# Side-chain requirements of a minibinder against LpqH

The target was the lipoprotein LpqH of the Mycobacteriaceae, or possibly one domain of it, with the sequence: MKVIVDGKARQIQNTVECVTAANMVFANLGSHQDAIAVTLSAGDNPMLQDLTLGTVDGLPLTYNDSNTGPKPTVTKTGPTYKIVGSATSPDPAGTGTVSKPFDVEFTCPPKH

The starting design was a minibinder of 90 residues: SDLDDINFGSPRIVAGQIEKQRNIIRRYGAGLGEPGLPPEDRRYLRRSFRRAKRYQRKFARAVLRRLRDNPELRRQARELLRVIEEVERL

A model of the two together, with the target as the first chain:
């Protein structure tokens, strides 16, 4: 598992949970307190729908596919997903948003 | 502290955040509402939703506390809390 935000590696628990339901993949990375939440469209050509990175340097960074701007790239190799894009937070000092690049890679564990 | 970065003085920023959180909750609702979802997968989706919703609840309650003079955003925040409760029951 790799989680890089604004060029800085995040220290989170190395646990991955994945569920496919309603044509979506729901992934959680890390523990309850610092979990990163990912929602992707299902299939061989997934698209990022939601990303919640949590608070990074005081900024609650998220991506949602309703946002305008560049779409993140998603590469799926078997159970492994690599997601590269930008997440945003409202700017605490103004009326705009702050955008930070991210690189997230995880492998969904096999089901039992 | 999780809310210190949201400009509650900007109705546009708050409305955008409400809509974003609503989309996240609705997607969990769609997943949890899938007929025939295996019990293990349902358990994982519920756990995943519980992890995500702490911020969502804090945010909605902060809208209600801080935006006393904006009835439309307050209505949207109450609706967000109601939808969270509905998904919790799935």

The site lay mainly across the target's β-strands, where a hydrophobic patch of V19, A21, M24 and F26 was flanked by polar residues, including E17, N28, D50, T62 and N64. The binder faced it with two helices and their adjoining loops. All structures and effects on binding described here were computed rather than measured, and are at best plausible estimates. Each mutant was compared with the reference, meaning the best design up to that point, initially the starting design.

## The binder's loops and the hydrophobic patch

The mutation S10→N altered a binder loop residue that only grazed target T95. It was predicted to leave binding as it was, and the reference was kept. The asparagine brushed target G94 and T95, so one small polar side chain had probably just replaced another at the margin of the site.

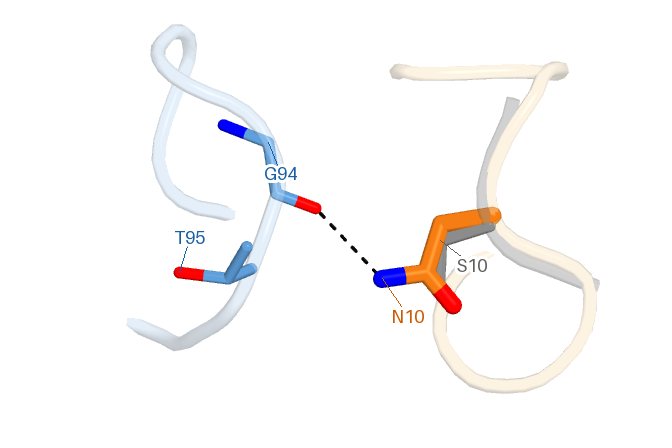
Binder S10→N beside target G94 and T95, with the old side chain in gray, the new one in orange and the target's residues in blue. These views use one predicted model apiece and draw its polar contacts as dashes; the text goes by what most predictions agree on, which may be fewer bonds.

In the loop after the binder's first helix, E34→M replaced a glutamate that rested against target A21 and hydrogen-bonded to the backbone of A22. The computed effect on binding was strongly negative. Methionine still touched A21, but the bond to A22 was gone, as was that between binder R27 and the backbone of target Q49. A thioether is a poor acceptor compared with a carboxylate, which may explain why a side chain of similar length was not enough.

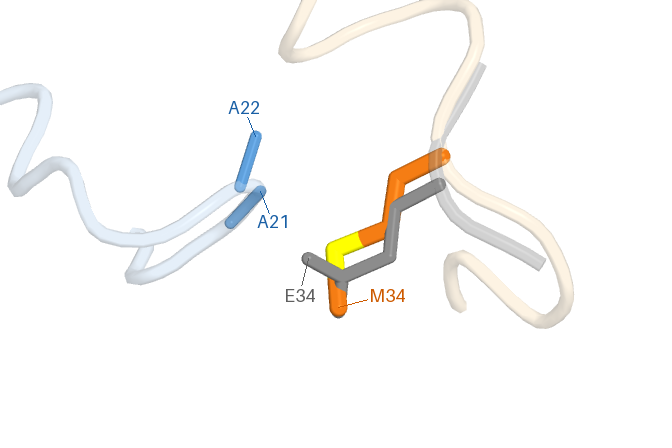
Binder E34→M with target A21 and A22.

E34→L exchanged the same glutamate, with its contacts to target A21 and A22, for a branched hydrocarbon. With leucine present, the binder's hold was expected to loosen greatly, and glutamate again stayed. The mutant could not be placed reliably on the target. Both replacements removed the carboxylate, suggesting that its bond to the target backbone helped to anchor this loop.

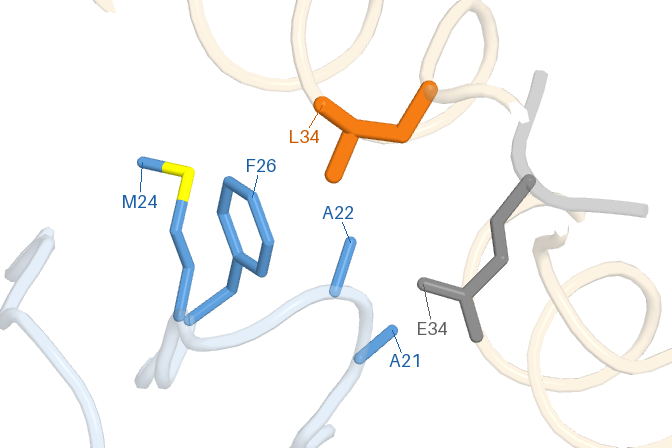
Binder E34→L with target A21, A22, M24 and F26.

On the binder's second helix, L45→V shortened a side chain that lay against target V19 and F26. This weakened predicted binding and was not retained. Valine reached both residues, but elsewhere binder D5 left target P60 and binder N23 lost its hydrogen bond to target N64. Binder R51 traded its salt bridge with target E17 for hydrogen bonds to N28 and the G30 backbone. The shorter side chain may have changed how the helices settled on the strands.

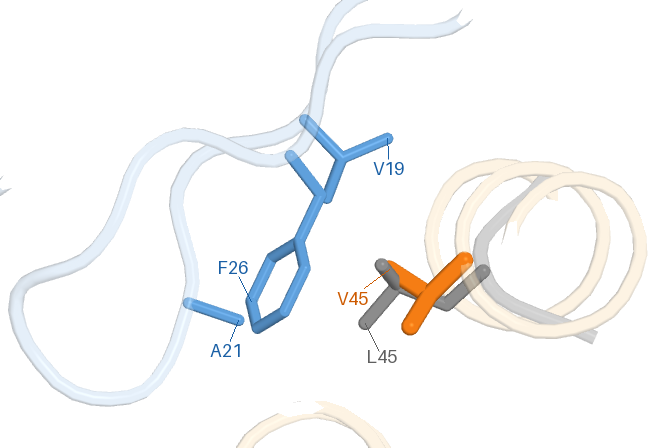
Binder L45→V with target V19, A21 and F26.

L37→M changed a binder loop residue in glancing contact with target T20 and A21. The modelled effect on binding was neutral, and leucine was kept. Methionine skimmed A21 alone, while binder L45 and R51 lost their close packing with target V19 and H32, respectively. Position 37 seemed too peripheral for this conservative exchange to matter.

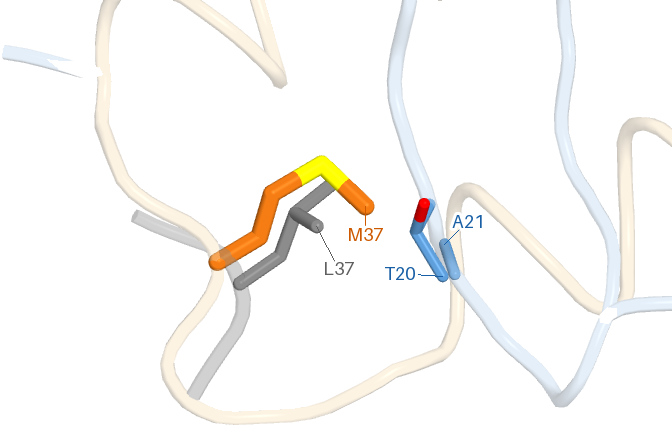
Binder L37→M with target T20 and A21.

## The face of the first helix

K20→E reversed the charge of a binder residue that hydrogen-bonded to target T62 and leaned on N64. Provided glutamate was present, the binder's hold was predicted to tighten, and this mutant became the reference. E20 preserved both contacts and added a backbone hydrogen bond with N64, although binder R51 lost its salt bridge to target E17 and its packing against H32. The gain plausibly came from closer seating of the helix at N64; the contacts did not show whether charge itself contributed.

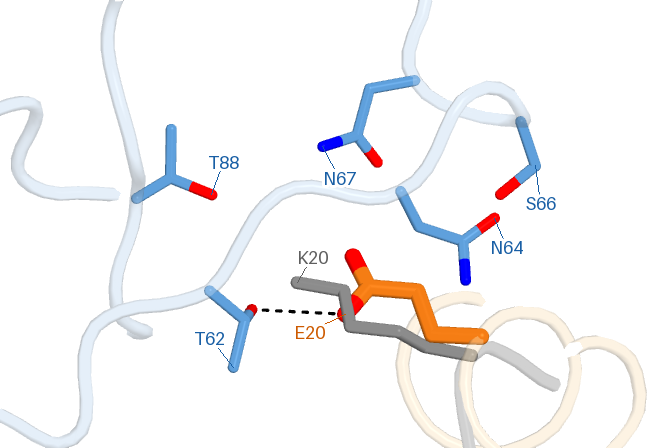
Binder K20→E with target T62, N64 and their neighbours.

With E20 carried forward, I13→Y placed an aromatic ring where the binder's isoleucine had met target P90 and T95. Predicted binding was essentially unchanged, and the mutation was not adopted. Tyrosine touched P90 but not T95. Aromatic rings often sit well against proline, which may have offset the lost contact.

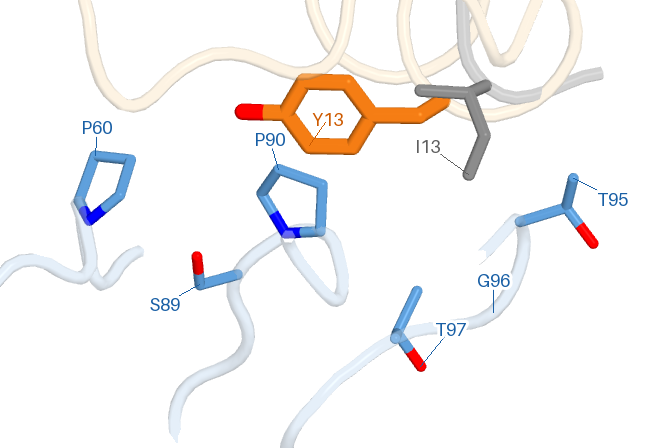
Binder I13→Y with target P90, T95 and surrounding residues.

G31→V added a side chain where the binder's first helix passed lightly over target A21, A22, M24 and F26. Its effect on computed binding was strongly negative, so glycine remained. Valine pressed against A21, A22 and F26, but binder E34 lost its packing with A21 and binder I13 parted from target T95. There was probably too little room for a β-branched residue, whose new contacts came at the expense of the surrounding fit.

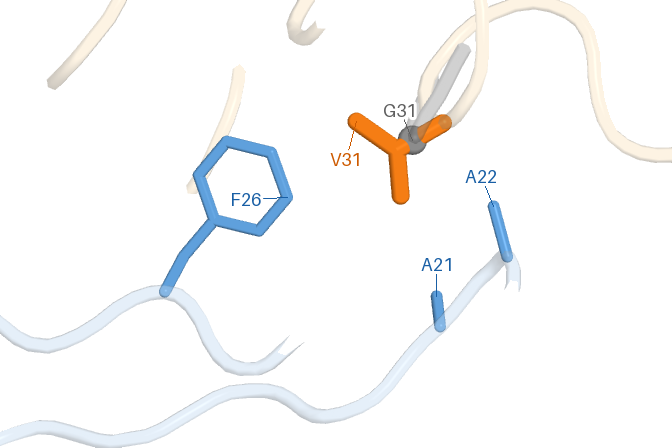
Binder G31→V with target A21, A22 and F26.

R27→N shortened a binder arginine that lay along target M24, F26 and Q49, hydrogen-bonded to the Q49 backbone and formed salt bridges with D50 and D65. With asparagine there, the hold on the target was expected to loosen greatly, and the reference stood. N27 was left with contact to M24 and a hydrogen bond to D50. Binder I13 also lost target T95, and binder E20 its backbone bond with target N64. Asparagine was probably too small to span this part of the site.

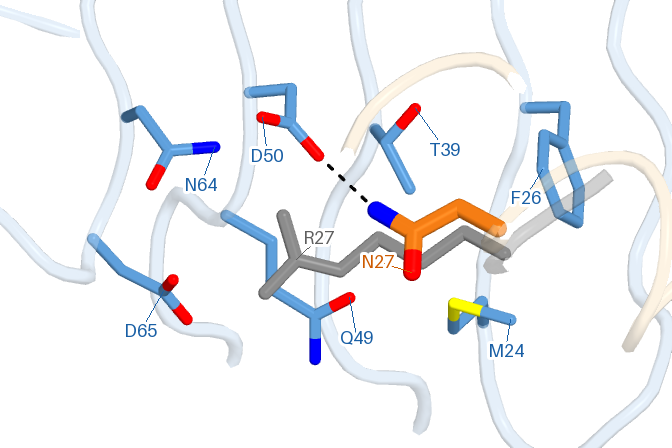
Binder R27→N with target residues including M24, Q49, D50 and D65.

## The two helices around target V19 and F26

In the binder's second helix, D41→L removed an aspartate that touched target V19 and formed a salt bridge with K111. The mutation was predicted to weaken binding severely and was set aside. No dependable bound arrangement emerged, so the contacts of leucine were unknown. Although a hydrocarbon might suit V19, the result suggested that this position favored a small or acidic side chain.

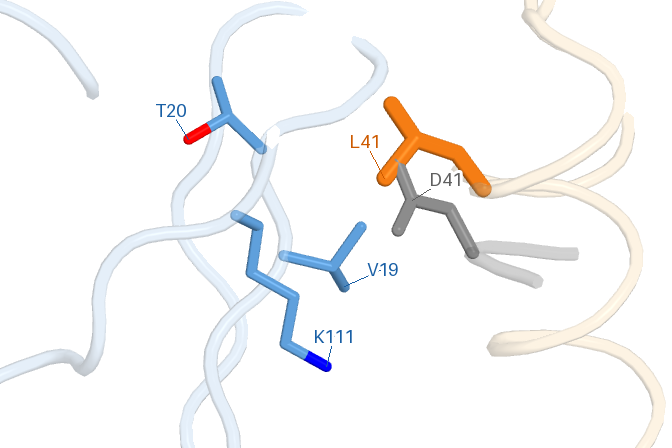
Binder D41→L with target V19, T20 and K111.

L45→F enlarged the binder residue seated on target V19 and F26. The predicted effect on binding was strongly negative, and leucine stayed. Phenylalanine reached target A21 as well, but the binder shifted. Its D2, D5 and R12 met target Q33, T55 and P90, respectively, while its E20 lost the hydrogen bonds with target T62 and N64, and its I13 left T95. Taken with the valine mutant, this implied a space closely matched to leucine.

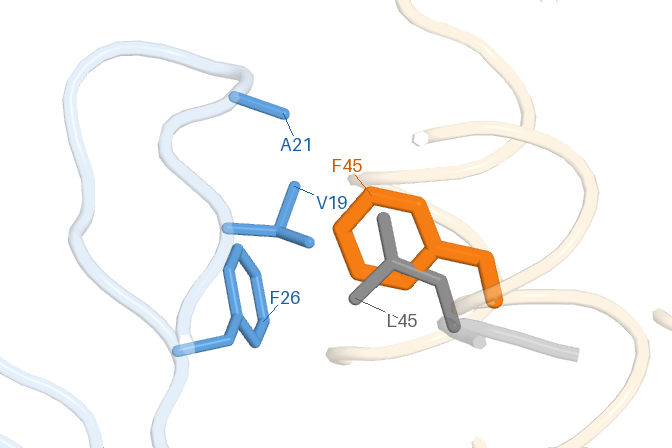
Binder L45→F with target V19, A21 and F26.

R27→W put a large, uncharged ring in place of the binder arginine that spanned target M24, F26 and Q49 and paired with D50 and D65. With tryptophan present, the binder's grip was expected to hold, and the reference was unchanged. W27 lay against target M24, T39, Q49 and D50 in a shifted complex. Binder R12 gained contact with target P90 and a hydrogen bond to the D91 backbone, and binder D5 met target T55, whereas binder E20 lost its hydrogen bonds and I13 its contact with target T95. The salt bridges thus appeared replaceable when a large side chain covered a similar surface.

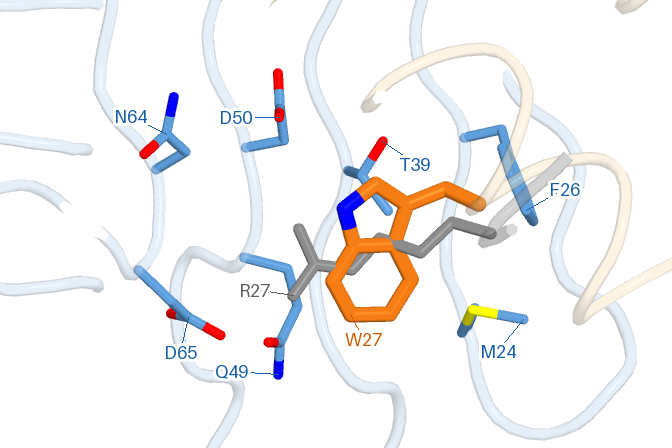
Binder R27→W with target residues including M24, T39, Q49 and D50.

## Charged residues around the site

R47→S removed the salt bridge between this arginine of the binder's second helix and target E17. The mutation left modelled binding as it was and was not carried forward. Serine made no persistent contact with the target. The ion pair probably contributed little, as is common where water competes for both charges.

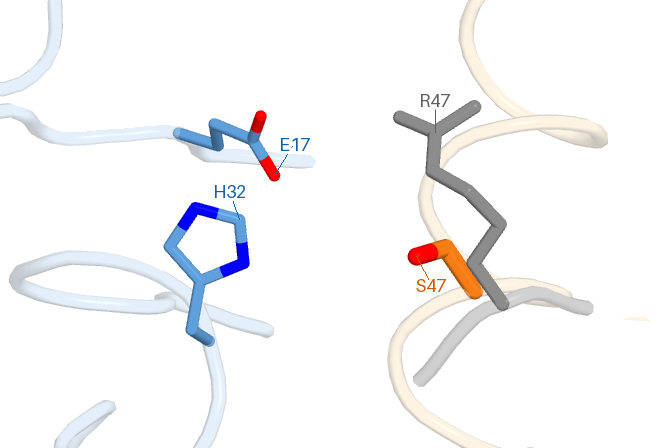
Binder R47→S with target E17 and H32.

Near the binder's N-terminus, D2→N neutralized an aspartate that hydrogen-bonded to target T55. The computed effect on binding was neutral, and aspartate was kept. Asparagine found no stable partner, suggesting that a bond made by this presumably mobile end of the chain was worth little.

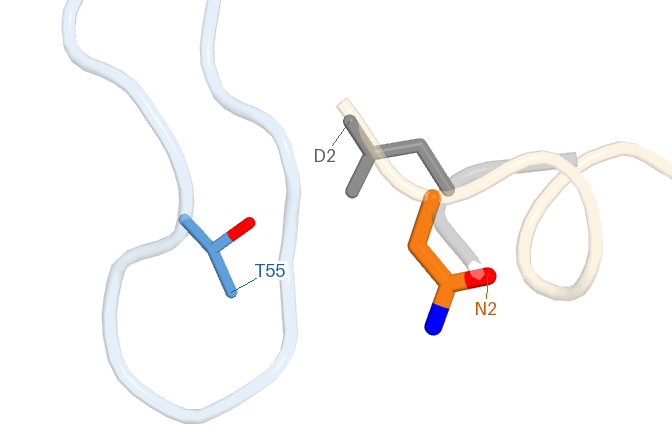
Binder D2→N with target T55.

E19→K reversed a charge on the binder's first helix, where glutamate rested against target S66. With lysine in place, the hold was predicted to stay about the same, so the reference remained. Lysine also lay against S66; binder Y44 gained a hydrogen bond to the backbone of target F26, and binder R27 lost contact with F26. The contact at S66 apparently did not depend on the sign of the charge.

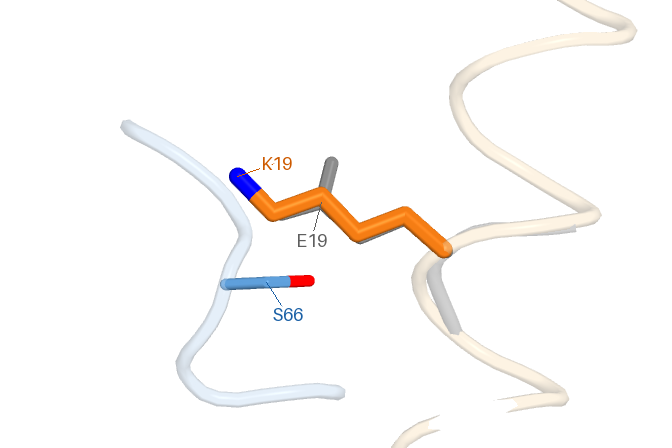
Binder E19→K with target S66.

R47→L substituted a hydrophobic, helix-favoring residue for the binder arginine paired with target E17. It made no appreciable difference to predicted binding and was not adopted. Leucine had no lasting contact with the target, although binder R51 settled against target H32. As with serine, the interface seemed able to do without this salt bridge.

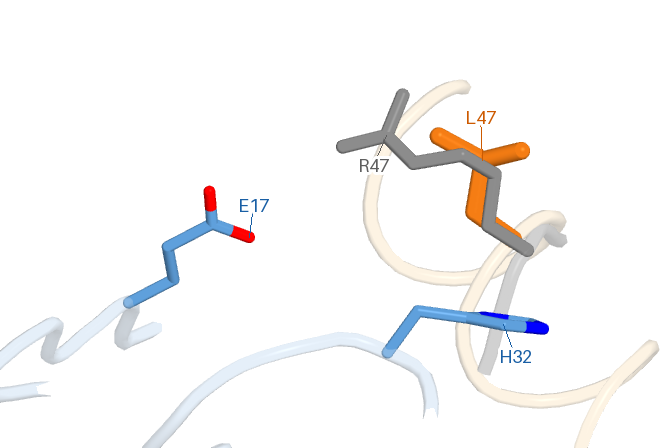
Binder R47→L with target E17 and H32.

## Helix contacts with the target's strands

R27→Q introduced a medium-length amide in place of the binder arginine that contacted target M24, F26, Q49, D50 and D65. The effect on predicted binding was negative, and arginine was retained. Glutamine touched target F26, T39 and D50 and hydrogen-bonded to T39. The binder shifted, with the same gains and losses elsewhere as in the tryptophan mutant, so the difference between them probably lay in the side chain itself. The ranking at this position followed size: arginine and tryptophan, then glutamine, then asparagine.

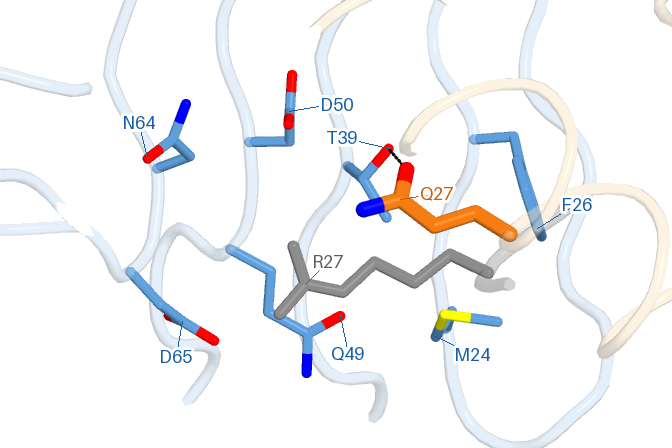
Binder R27→Q with target residues including F26, T39 and D50.

Y44→F removed the hydroxyl from a tyrosine of the binder's second helix that lay against target E17 and V19. Provided phenylalanine was present, the hold was expected to tighten, and this mutant became the reference. The ring kept both contacts and extended to target F26, A27 and N28. Without a hydroxyl needing water or a bonding partner, it could probably settle more closely onto the strands.

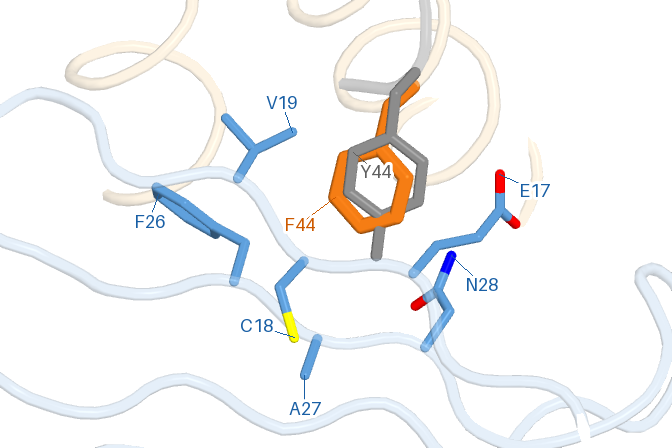
Binder Y44→F with target E17, C18, V19, F26, A27 and N28.

## The interface as a whole

The best design combined K20→E and Y44→F. It had a confidently modelled interface and was predicted to bind far better than the starting design.

Its sequence was: SDLDDINFGSPRIVAGQIEEQRNIIRRYGAGLGEPGLPPEDRRFLRRSFRRAKRYQRKFARAVLRRLRDNPELRRQARELLRVIEEVERL

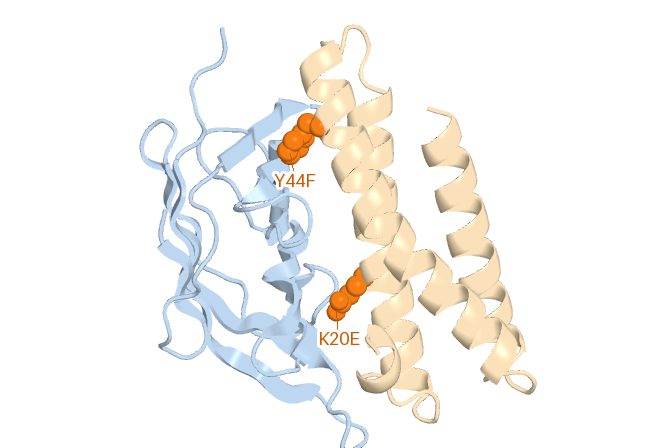
The final complex, with the target in pale blue, the binder in pale orange and the changed binder side chains, E20 and F44, as orange spheres.

On the binder's first helix, the predictions favored glutamate over lysine at position 20, facing target T62 and N64, and a large side chain, arginine or tryptophan, at 27, near target M24, Q49 and D50. Glycine suited the close approach at binder position 31, and glutamate at 34 supplied a hydrogen bond to the backbone of target A22. On the second helix, they favored phenylalanine at 44 and leucine at 45 over target V19 and F26. Aspartate was preferred to leucine at binder position 41, although its salt bridge with target K111 was absent from the final model.

Binder positions 2, 10, 13, 19, 37 and 47 tolerated the substitutions tried, without predicted gain. The changes the predictions argued against were hydrophobic replacements for the acids at 34 and 41, shorter side chains at 27, added bulk at 31, and either a smaller or a larger residue at 45.